The target is dynein light chain from Aphanomyces.

Target sequence: MTTRENNKQLETDMDEHGDMKSDVLNQAAVAMEQFSEEKEISKHLKTWLEEKYGPTWHCIVGSEYKTSFTYESKNFIKFNVGKKCITLFRHS

Starting nanobody, numbered sequentially along the chain: QLQLVESGGGLVQAGGSMRLSCAASRNIKLYTMGWHRQAPGKQRELVAKIILQYTTYADSVKGRFTISRDNTKNTVYLQMNSLKVEDTAVYYCAAYDYLTNEDYWGQGTQVTVSS

Here is the predicted structure of the unmutated complex.
């Protein structure tokens, strides 16, 4: 292997084989299909995760940004879909 | 509605390589695509899946198998290297539509790894 996909586009502490990681990625694909505006994408993802996994989730969608936040272990993911960067984390 | 047709299976010696293909009847860009396998007398198990550009593998095949897709050809691939006798199974292509919550399955292709 000459390239690691996760080094450039995916940062998470969610379980590799767990449903949450897959759910987020699938719902990001759905949201990108349904909405063009970053605010609507973030609202969809936050709301969807809260409905399935409970409160309290936060979502950031943009092109390039730096962040610092506290989050509940196993409830963080940051990844790219096209030119958008999506960050989701859980913290009450 | 979505039809999946696997190809590329057959007989291969242990240590060998084989590439499976799955042709889809329409665009697969927004589907979760995956490969599952079922050995005789065992339950079907996930081998690999791809969501967007992100891949997940069963621990037993990690480092040996690679899933990929070509959205322009509506085709998903499974490159299998360093094959072992325990990889012998019927391999199924699968697609999941998260908008409709429908699963689609191919008919399967036999892979037999001889020692």
């Amino acid at each position: 292997m000459t390239t690691r996909e996760n080094n450039k586009q995916l940062e998470t502490d969610m379980d590799e084989h767990g449903d949450m990681k897959s759910d987020v990625l699938n719902q990001a694909a759905v949201a990108m299909e349904q909405f063009s505006e970053e605010k609507e994408i973030s609202k969809h993802l936050k709301t969807w995760l809260e409905e399935k996994y409970g409160p309290t989730w936060h979502c950031i969608v943009g092109s390039e940004y730096k962040t610092s936040f506290t989050y509940e272990s196993k409830n963080f993911i940051k990844f790219n879909v096209g030119k958008k960067c999506i960050t989701l984390f859980r913290h009450s | 509605q979505l039809q999946l047709v696997e190809s590329g299976g057959g007989l291969v010696q242990a240590g060998g390589s084989m590439r499976l293909s799955c042709a889809a009847s329409r665009n697969i860009k927004l589907y979760t695509m995956g490969w599952h396998r079922q050995a005789p007398g065992k339950q079907r198990e996930l081998v690999a899946k791809i969501i967007l550009q992100y891949t997940t593998y069963a621990d037993s095949v990690k480092g040996r198998f690679t899933i990929s897709r070509d959205n322009t050809k509506n085709t998903v691939y499974l490159q299998m290297n360093s094959l072992k006798v325990e990889d012998t199974a019927v391999y199924y292509c699968a697609a999941y539509d998260y908008l409709t919550n429908e699963d689609y399955w191919g008919q399967g292709t036999q892979v037999t790894v001889s020692s």

All structures here were predicted, and every statement about binding rests on those models rather than on measurement.

## Candidate 1: Q53E

Q53E, in CDR2, left computed binding about the same. The glutamine had hydrogen-bonded to target Q9 and the backbone of target N80, whereas the glutamate formed a salt bridge with target K8. One polar interaction may have made up for the others. The starting sequence remained the working design.

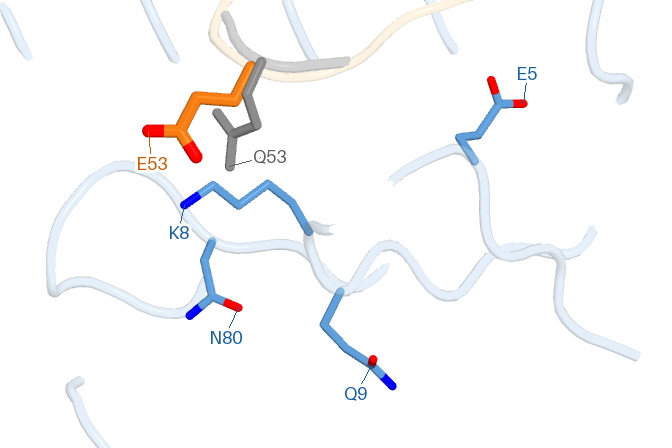
Q53E near target E5, K8, Q9 and N80, with the old side chain gray, the new one orange and target residues blue. Dashes in these pictures mark polar contacts in a single prediction; the text follows the consensus of the predictions, so the two can differ.

## Candidate 2: Y54H+T55I

The CDR2 pair Y54H+T55I was predicted to bind far more weakly. Binder Y54 had lain against target Q9, L10, L25 and F79 and hydrogen-bonded to the N80 backbone, while binder T55 only grazed target E16. The variant could not be placed reliably, so its contacts were unknown and neither change could be singled out.

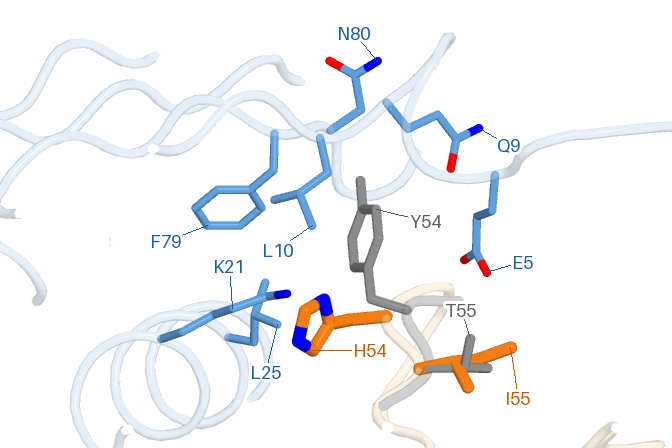
Y54H+T55I laid onto the earlier pose, near target Q9, L10, L25, F79 and N80.

## Candidate 3: Y54Q

Y54Q alone scored far below the working design. Again the model gave no dependable binding mode. A flexible, polar amide was probably a poor substitute for a ring against the hydrophobic target residues L10, L25 and F79.

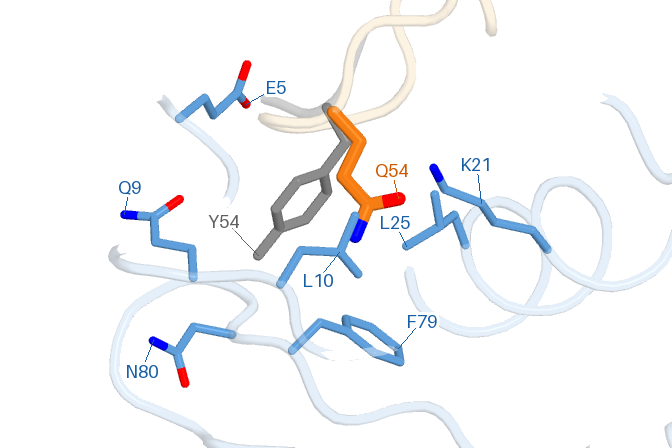
Y54Q superimposed on the earlier pose, beside target Q9, L10, L25 and F79.

## Candidate 4: L52W

With L52W in CDR2, computed binding went down sharply. The leucine had rested against target A29 and V81, and the tryptophan variant had no convincing placement. The much larger indole may not have fitted against these small aliphatic side chains.

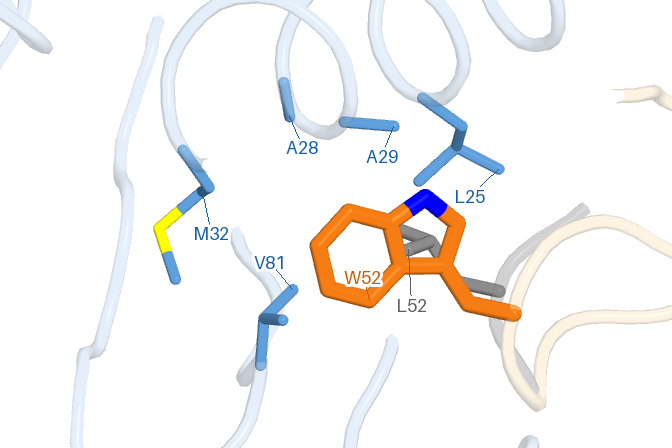
L52W with target L25, A28, A29, M32 and V81.

## Candidate 5: T56D

T56D, also in CDR2, was expected to enhance affinity. The threonine had leaned on target E16. The aspartate hydrogen-bonded to target H17, although both it and binder D59 now sat near the like charge of E16. Binder framework residue K62 gained a salt bridge to that glutamate, and the new attractions plausibly outweighed the repulsion. T56D was carried into the working design.

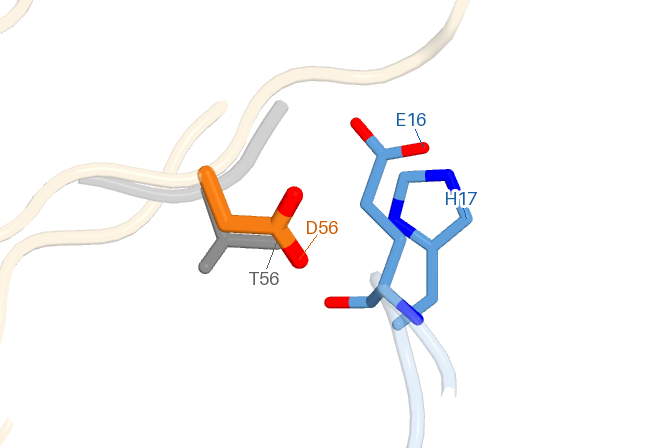
T56D beside target E16 and H17.

## Candidate 6: T32Y+Y54M

T32Y+Y54M was expected to be a much weaker binder. It replaced both the CDR1 threonine that hydrogen-bonded to target N26 and the CDR2 ring that covered target L10, L25 and F79. No trustworthy complex emerged, and either loss could have been responsible.

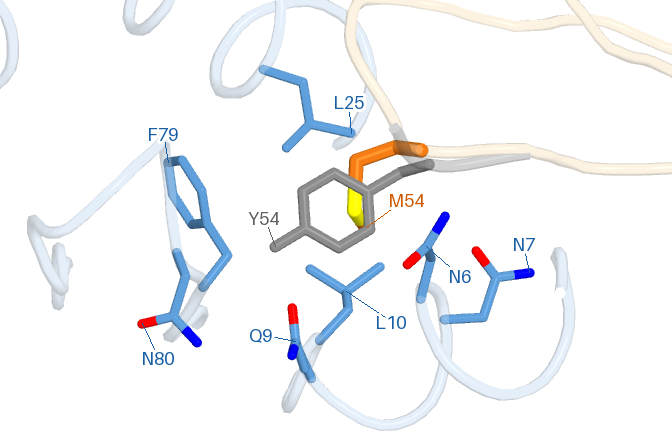
Y54M laid onto the earlier pose, near target N6, Q9, L10, L25 and F79.

## Candidate 7: L99M

L99M, in CDR3, scored about level with the working design and was not kept. The leucine had sat against target V30, while the methionine only brushed V30 and Q34. Close packing at this position therefore seemed to matter little.

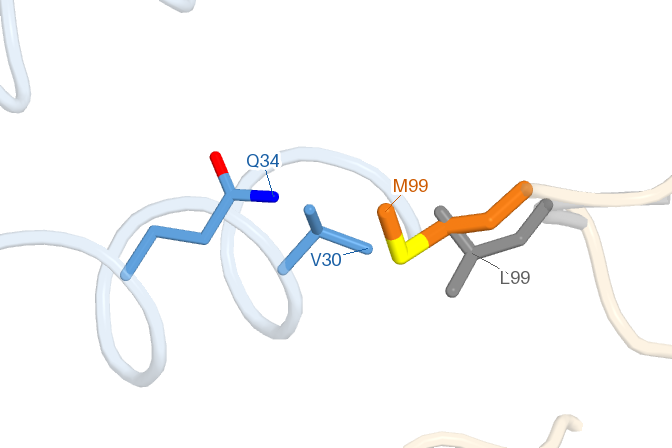
L99M next to target V30 and Q34.

## Candidate 8: D56S

Computed binding went down steeply with D56S. The serine lost the hydrogen bond to target H17 and made only slight contact with target E16, and binder Y54 lost its contacts with target N6 and Q9. Relieving the like-charge crowding around E16 apparently did not compensate.

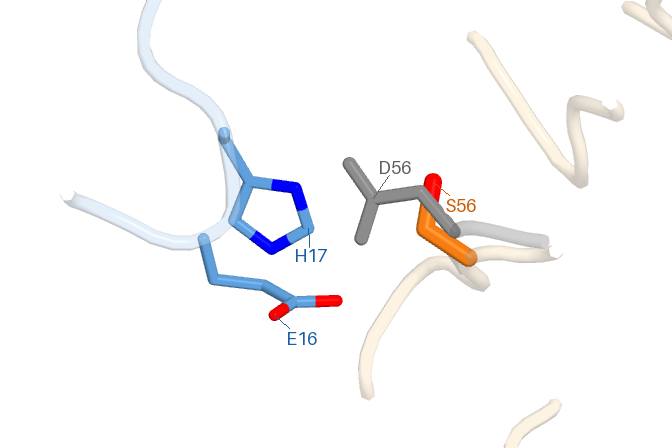
D56S with target E16 and H17.

## Candidate 9: L30K+Q53H

L30K+Q53H was predicted to bind more weakly. In CDR1, L30 had rested on target E33, and the lysine hardly reached that residue despite its opposite charge. In CDR2, the histidine gave up the glutamine's hydrogen bond to the target N80 backbone, and neighbouring binder residues Y54 and T55 also lost contacts. The cost could not be divided between the two changes.

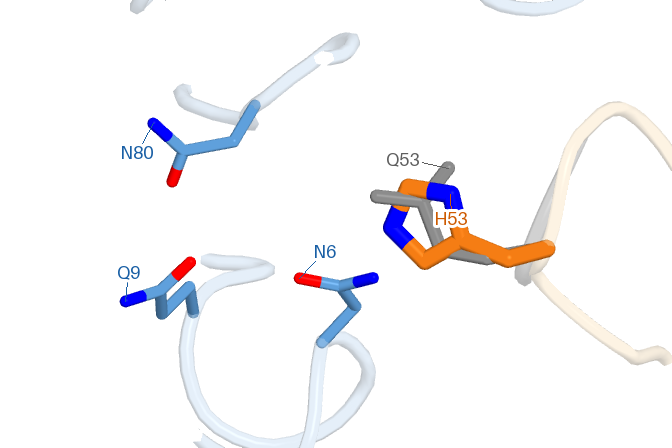
Q53H near target N6, Q9 and N80.

## Candidate 10: Y54F+L99R

Y54F+L99R scored above the working design. The phenylalanine kept the ring against target Q9, L10, L25 and F79 without the tyrosine's hydrogen bond to the N80 backbone, suggesting that the hydroxyl was dispensable. The arginine only skimmed target V30. Binder Q53 regained its bond to target Q9, while binder T55 lost its bonds to target N7. These contacts did not clearly explain the gain or show which change supplied it. Both joined T56D in the working design.

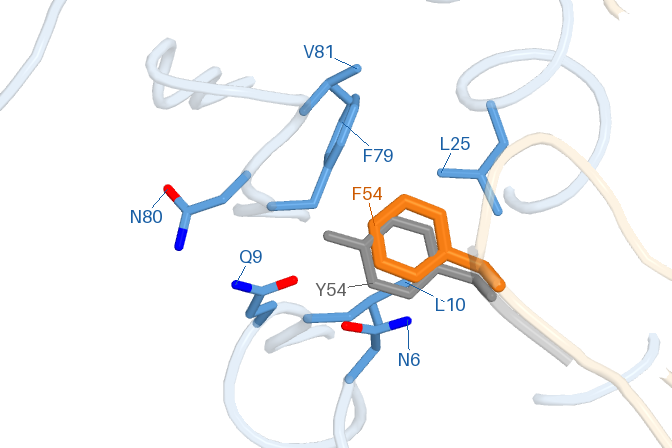
Y54F among target Q9, L10, L25, F79 and N80.

## Candidate 11: Q53H+D56N

Together, Q53H+D56N were expected to reduce affinity. The histidine made neither of the glutamine's hydrogen bonds, to target Q9 and N80. The asparagine, close to aspartate in shape but uncharged, bonded to the backbone of target E16 instead of to H17. Either disruption could have contributed.

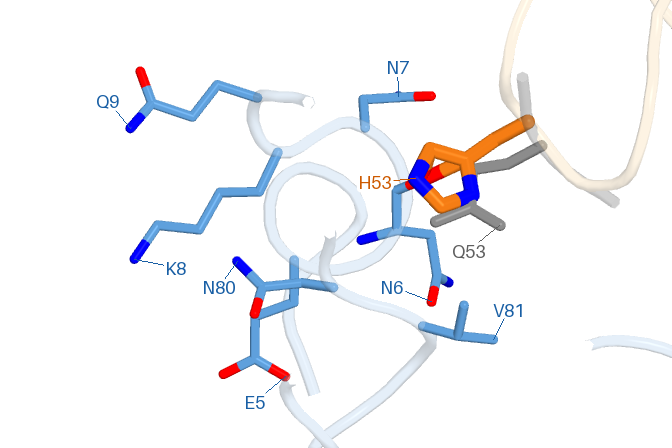
Q53H with target N6, Q9, N80 and V81 among the surrounding residues.

## Candidate 12: Q53L

The single change Q53L made for a weaker predicted binder. A leucine side chain cannot hydrogen-bond to target Q9 or the N80 backbone, and this one found no lasting contact in exchange. The position appeared to need a polar group.

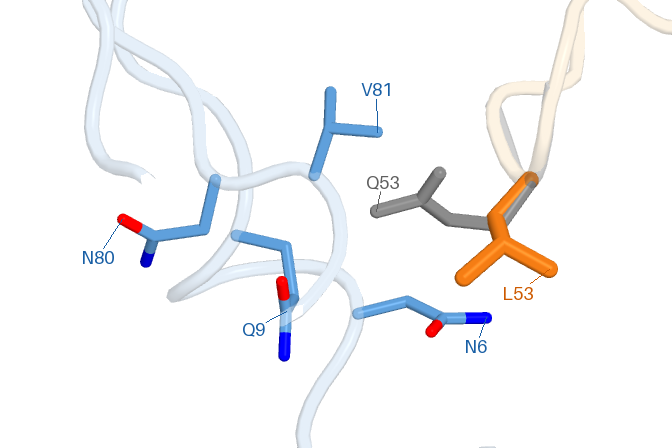
Q53L near target N6, Q9, N80 and V81.

## Candidate 13: Q53G

Q53G scored below the working design. The glycine made a main-chain hydrogen bond to the backbone of target N6, and binder T55 bonded to target N7 again. These apparently did not replace the glutamine's links to target Q9 and N80, and the added loop flexibility may also have carried a cost.

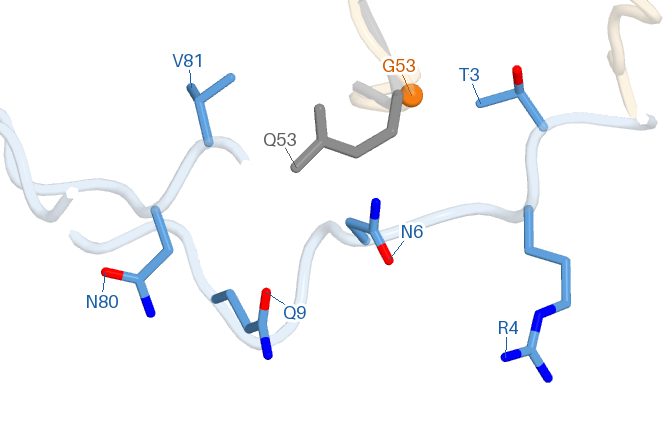
Q53G alongside target N6, Q9, N80 and V81.

## Candidate 14: F54T

F54T was expected to reduce affinity greatly. The phenyl ring had spanned target Q9, L10, L25 and F79, and without it the nanobody's position was uncertain. Threonine was probably too short and too polar to cover that surface.

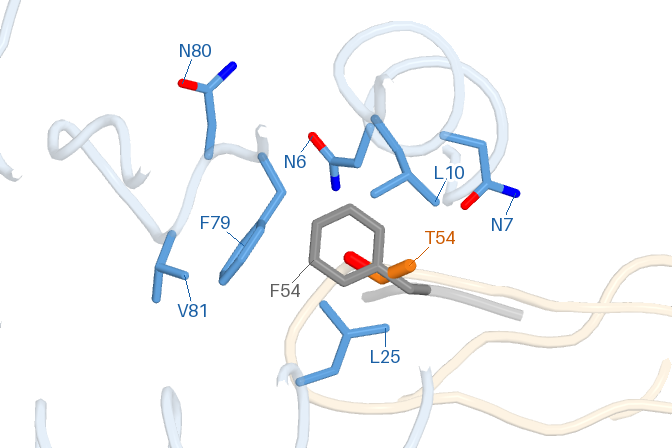
F54T with target L10, L25, F79, N80 and V81.

## Candidate 15: F54M

F54M was also predicted to bind far more weakly. There was no reliable complex from which to read new contacts. Since methionine is hydrophobic and fairly large, the result suggested that the patch around target L10, L25 and F79 also needed the flat, rigid shape of the ring.

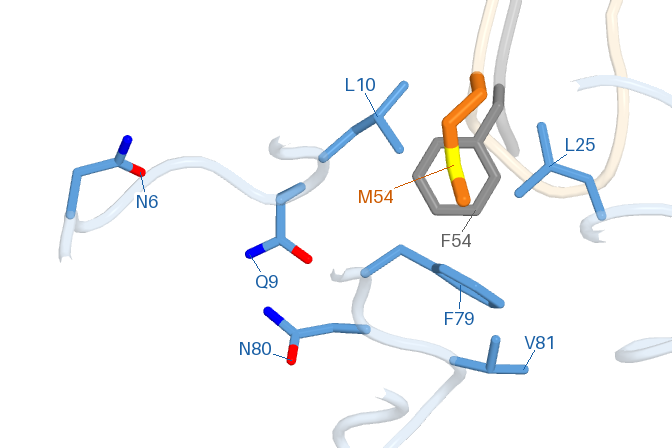
F54M beside target Q9, L10, L25 and F79.

## Candidate 16: L30H+Y98T

Computed binding went down with L30H+Y98T. The histidine hydrogen-bonded to target E33 but lacked the leucine's contact with target A29, and the salt bridge from binder K29 to E33 disappeared. In CDR3, the threonine still met target N26 but, unlike the tyrosine, did not reach V30. Both sites lost packing, so neither could take the blame alone.

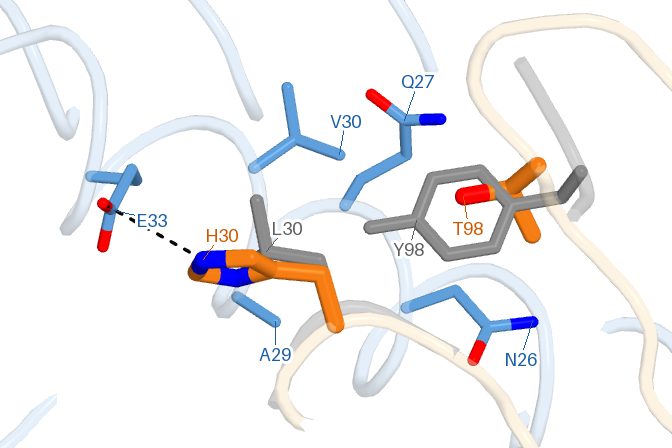
L30H+Y98T with target N26, Q27, A29, V30 and E33.

## Candidate 17: L30I+D56R

L30I+D56R scored far below the working design. The isoleucine stayed on target E33 and traded A29 for V30. The arginine kept a hydrogen bond to target H17, but binder K62 lost its salt bridge to target E16, and binder I51 lost contact with target S22. A long cation may have disturbed the charged cluster around E16, though the arginine was never tested alone.

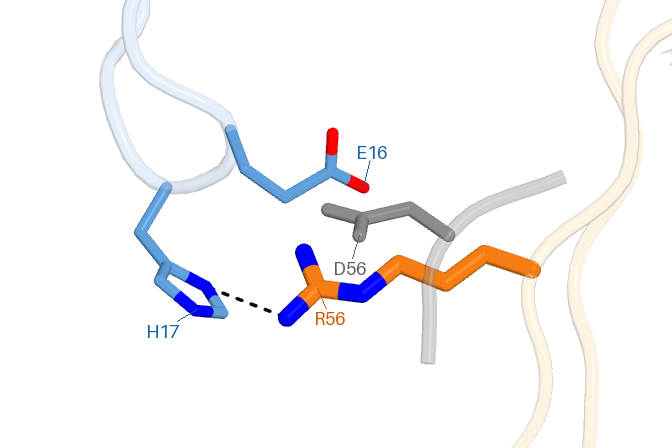
D56R next to target E16 and H17.

## Candidate 18: T32R

T32R, in CDR1, was expected to be a weaker binder. The threonine's hydrogen bond to target N26 gave way to a glancing contact, and binder Q53 lost its bond to target Q9. Arginine was probably too long to serve where a short hydroxyl side chain had reached.

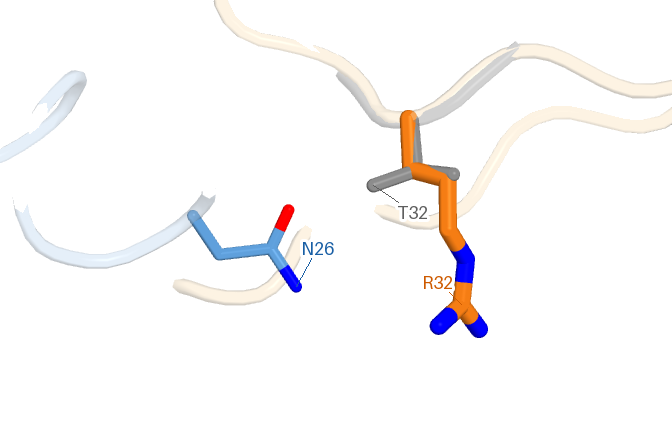
T32R beside target N26.

## Candidate 19: Y98M

With Y98M in CDR3, the nanobody was predicted to bind more tightly. The tyrosine had lain on target N26 and V30. The methionine lay on target N26 and A29, and its backbone hydrogen-bonded to target Q27. A slimmer, flexible side chain may have let the loop settle better against this helix. The change was kept.

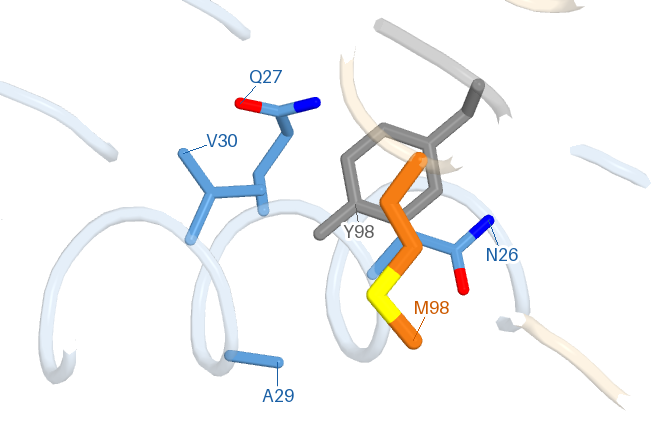
Y98M with target N26, Q27, A29 and V30.

## The final design

The best design overall carried Y54F+T56D+Y98M+L99R and was predicted to bind far more tightly than the start, with a confidently modelled interface.

Final sequence: QLQLVESGGGLVQAGGSMRLSCAASRNIKLYTMGWHRQAPGKQRELVAKIILQFTDYADSVKGRFTISRDNTKNTVYLQMNSLKVEDTAVYYCAAYDMRTNEDYWGQGTQVTVSS

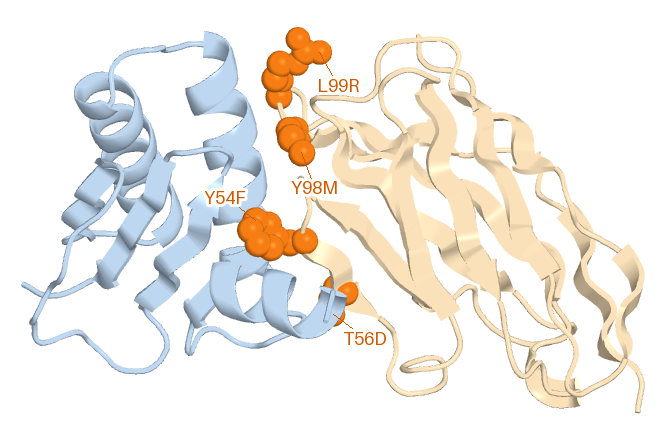
The final complex, with the target pale blue, the binder pale orange and the side chains that differ from the start as orange spheres.

## What this target wants from a binder

The predictions favored an interface built mainly on CDR2, with a six-membered aromatic ring at binder position 54 against target L10, L25 and F79. Phenylalanine and tyrosine both served, whereas glutamine, threonine and methionine each caused a large predicted loss. Nearby, binder I51 lay along target S22, L25 and N26, and position 52 did far better with leucine than with tryptophan against target A29 and V81.

Around that core, the models preferred specific polar partners. Binder position 53 suited glutamine, bonded to target Q9 and the N80 backbone, and tolerated glutamate in the starting design. Position 56 did best with aspartate, bonded to target H17, while binder K62 paired with target E16. Position 32 favored a short threonine facing target N26.

Along the target helix from N26 to E33, the favored arrangement had methionine at binder position 98, leucine at 30 and a salt bridge from binder K29, although position 30 was only varied in pairs and K29 not at all. Position 99 appeared permissive. The predictions argued against removing the ring at 54, adding bulk at 52 or 32, putting leucine or glycine at 53, and dropping the aspartate at 56 merely because it lay near another acid.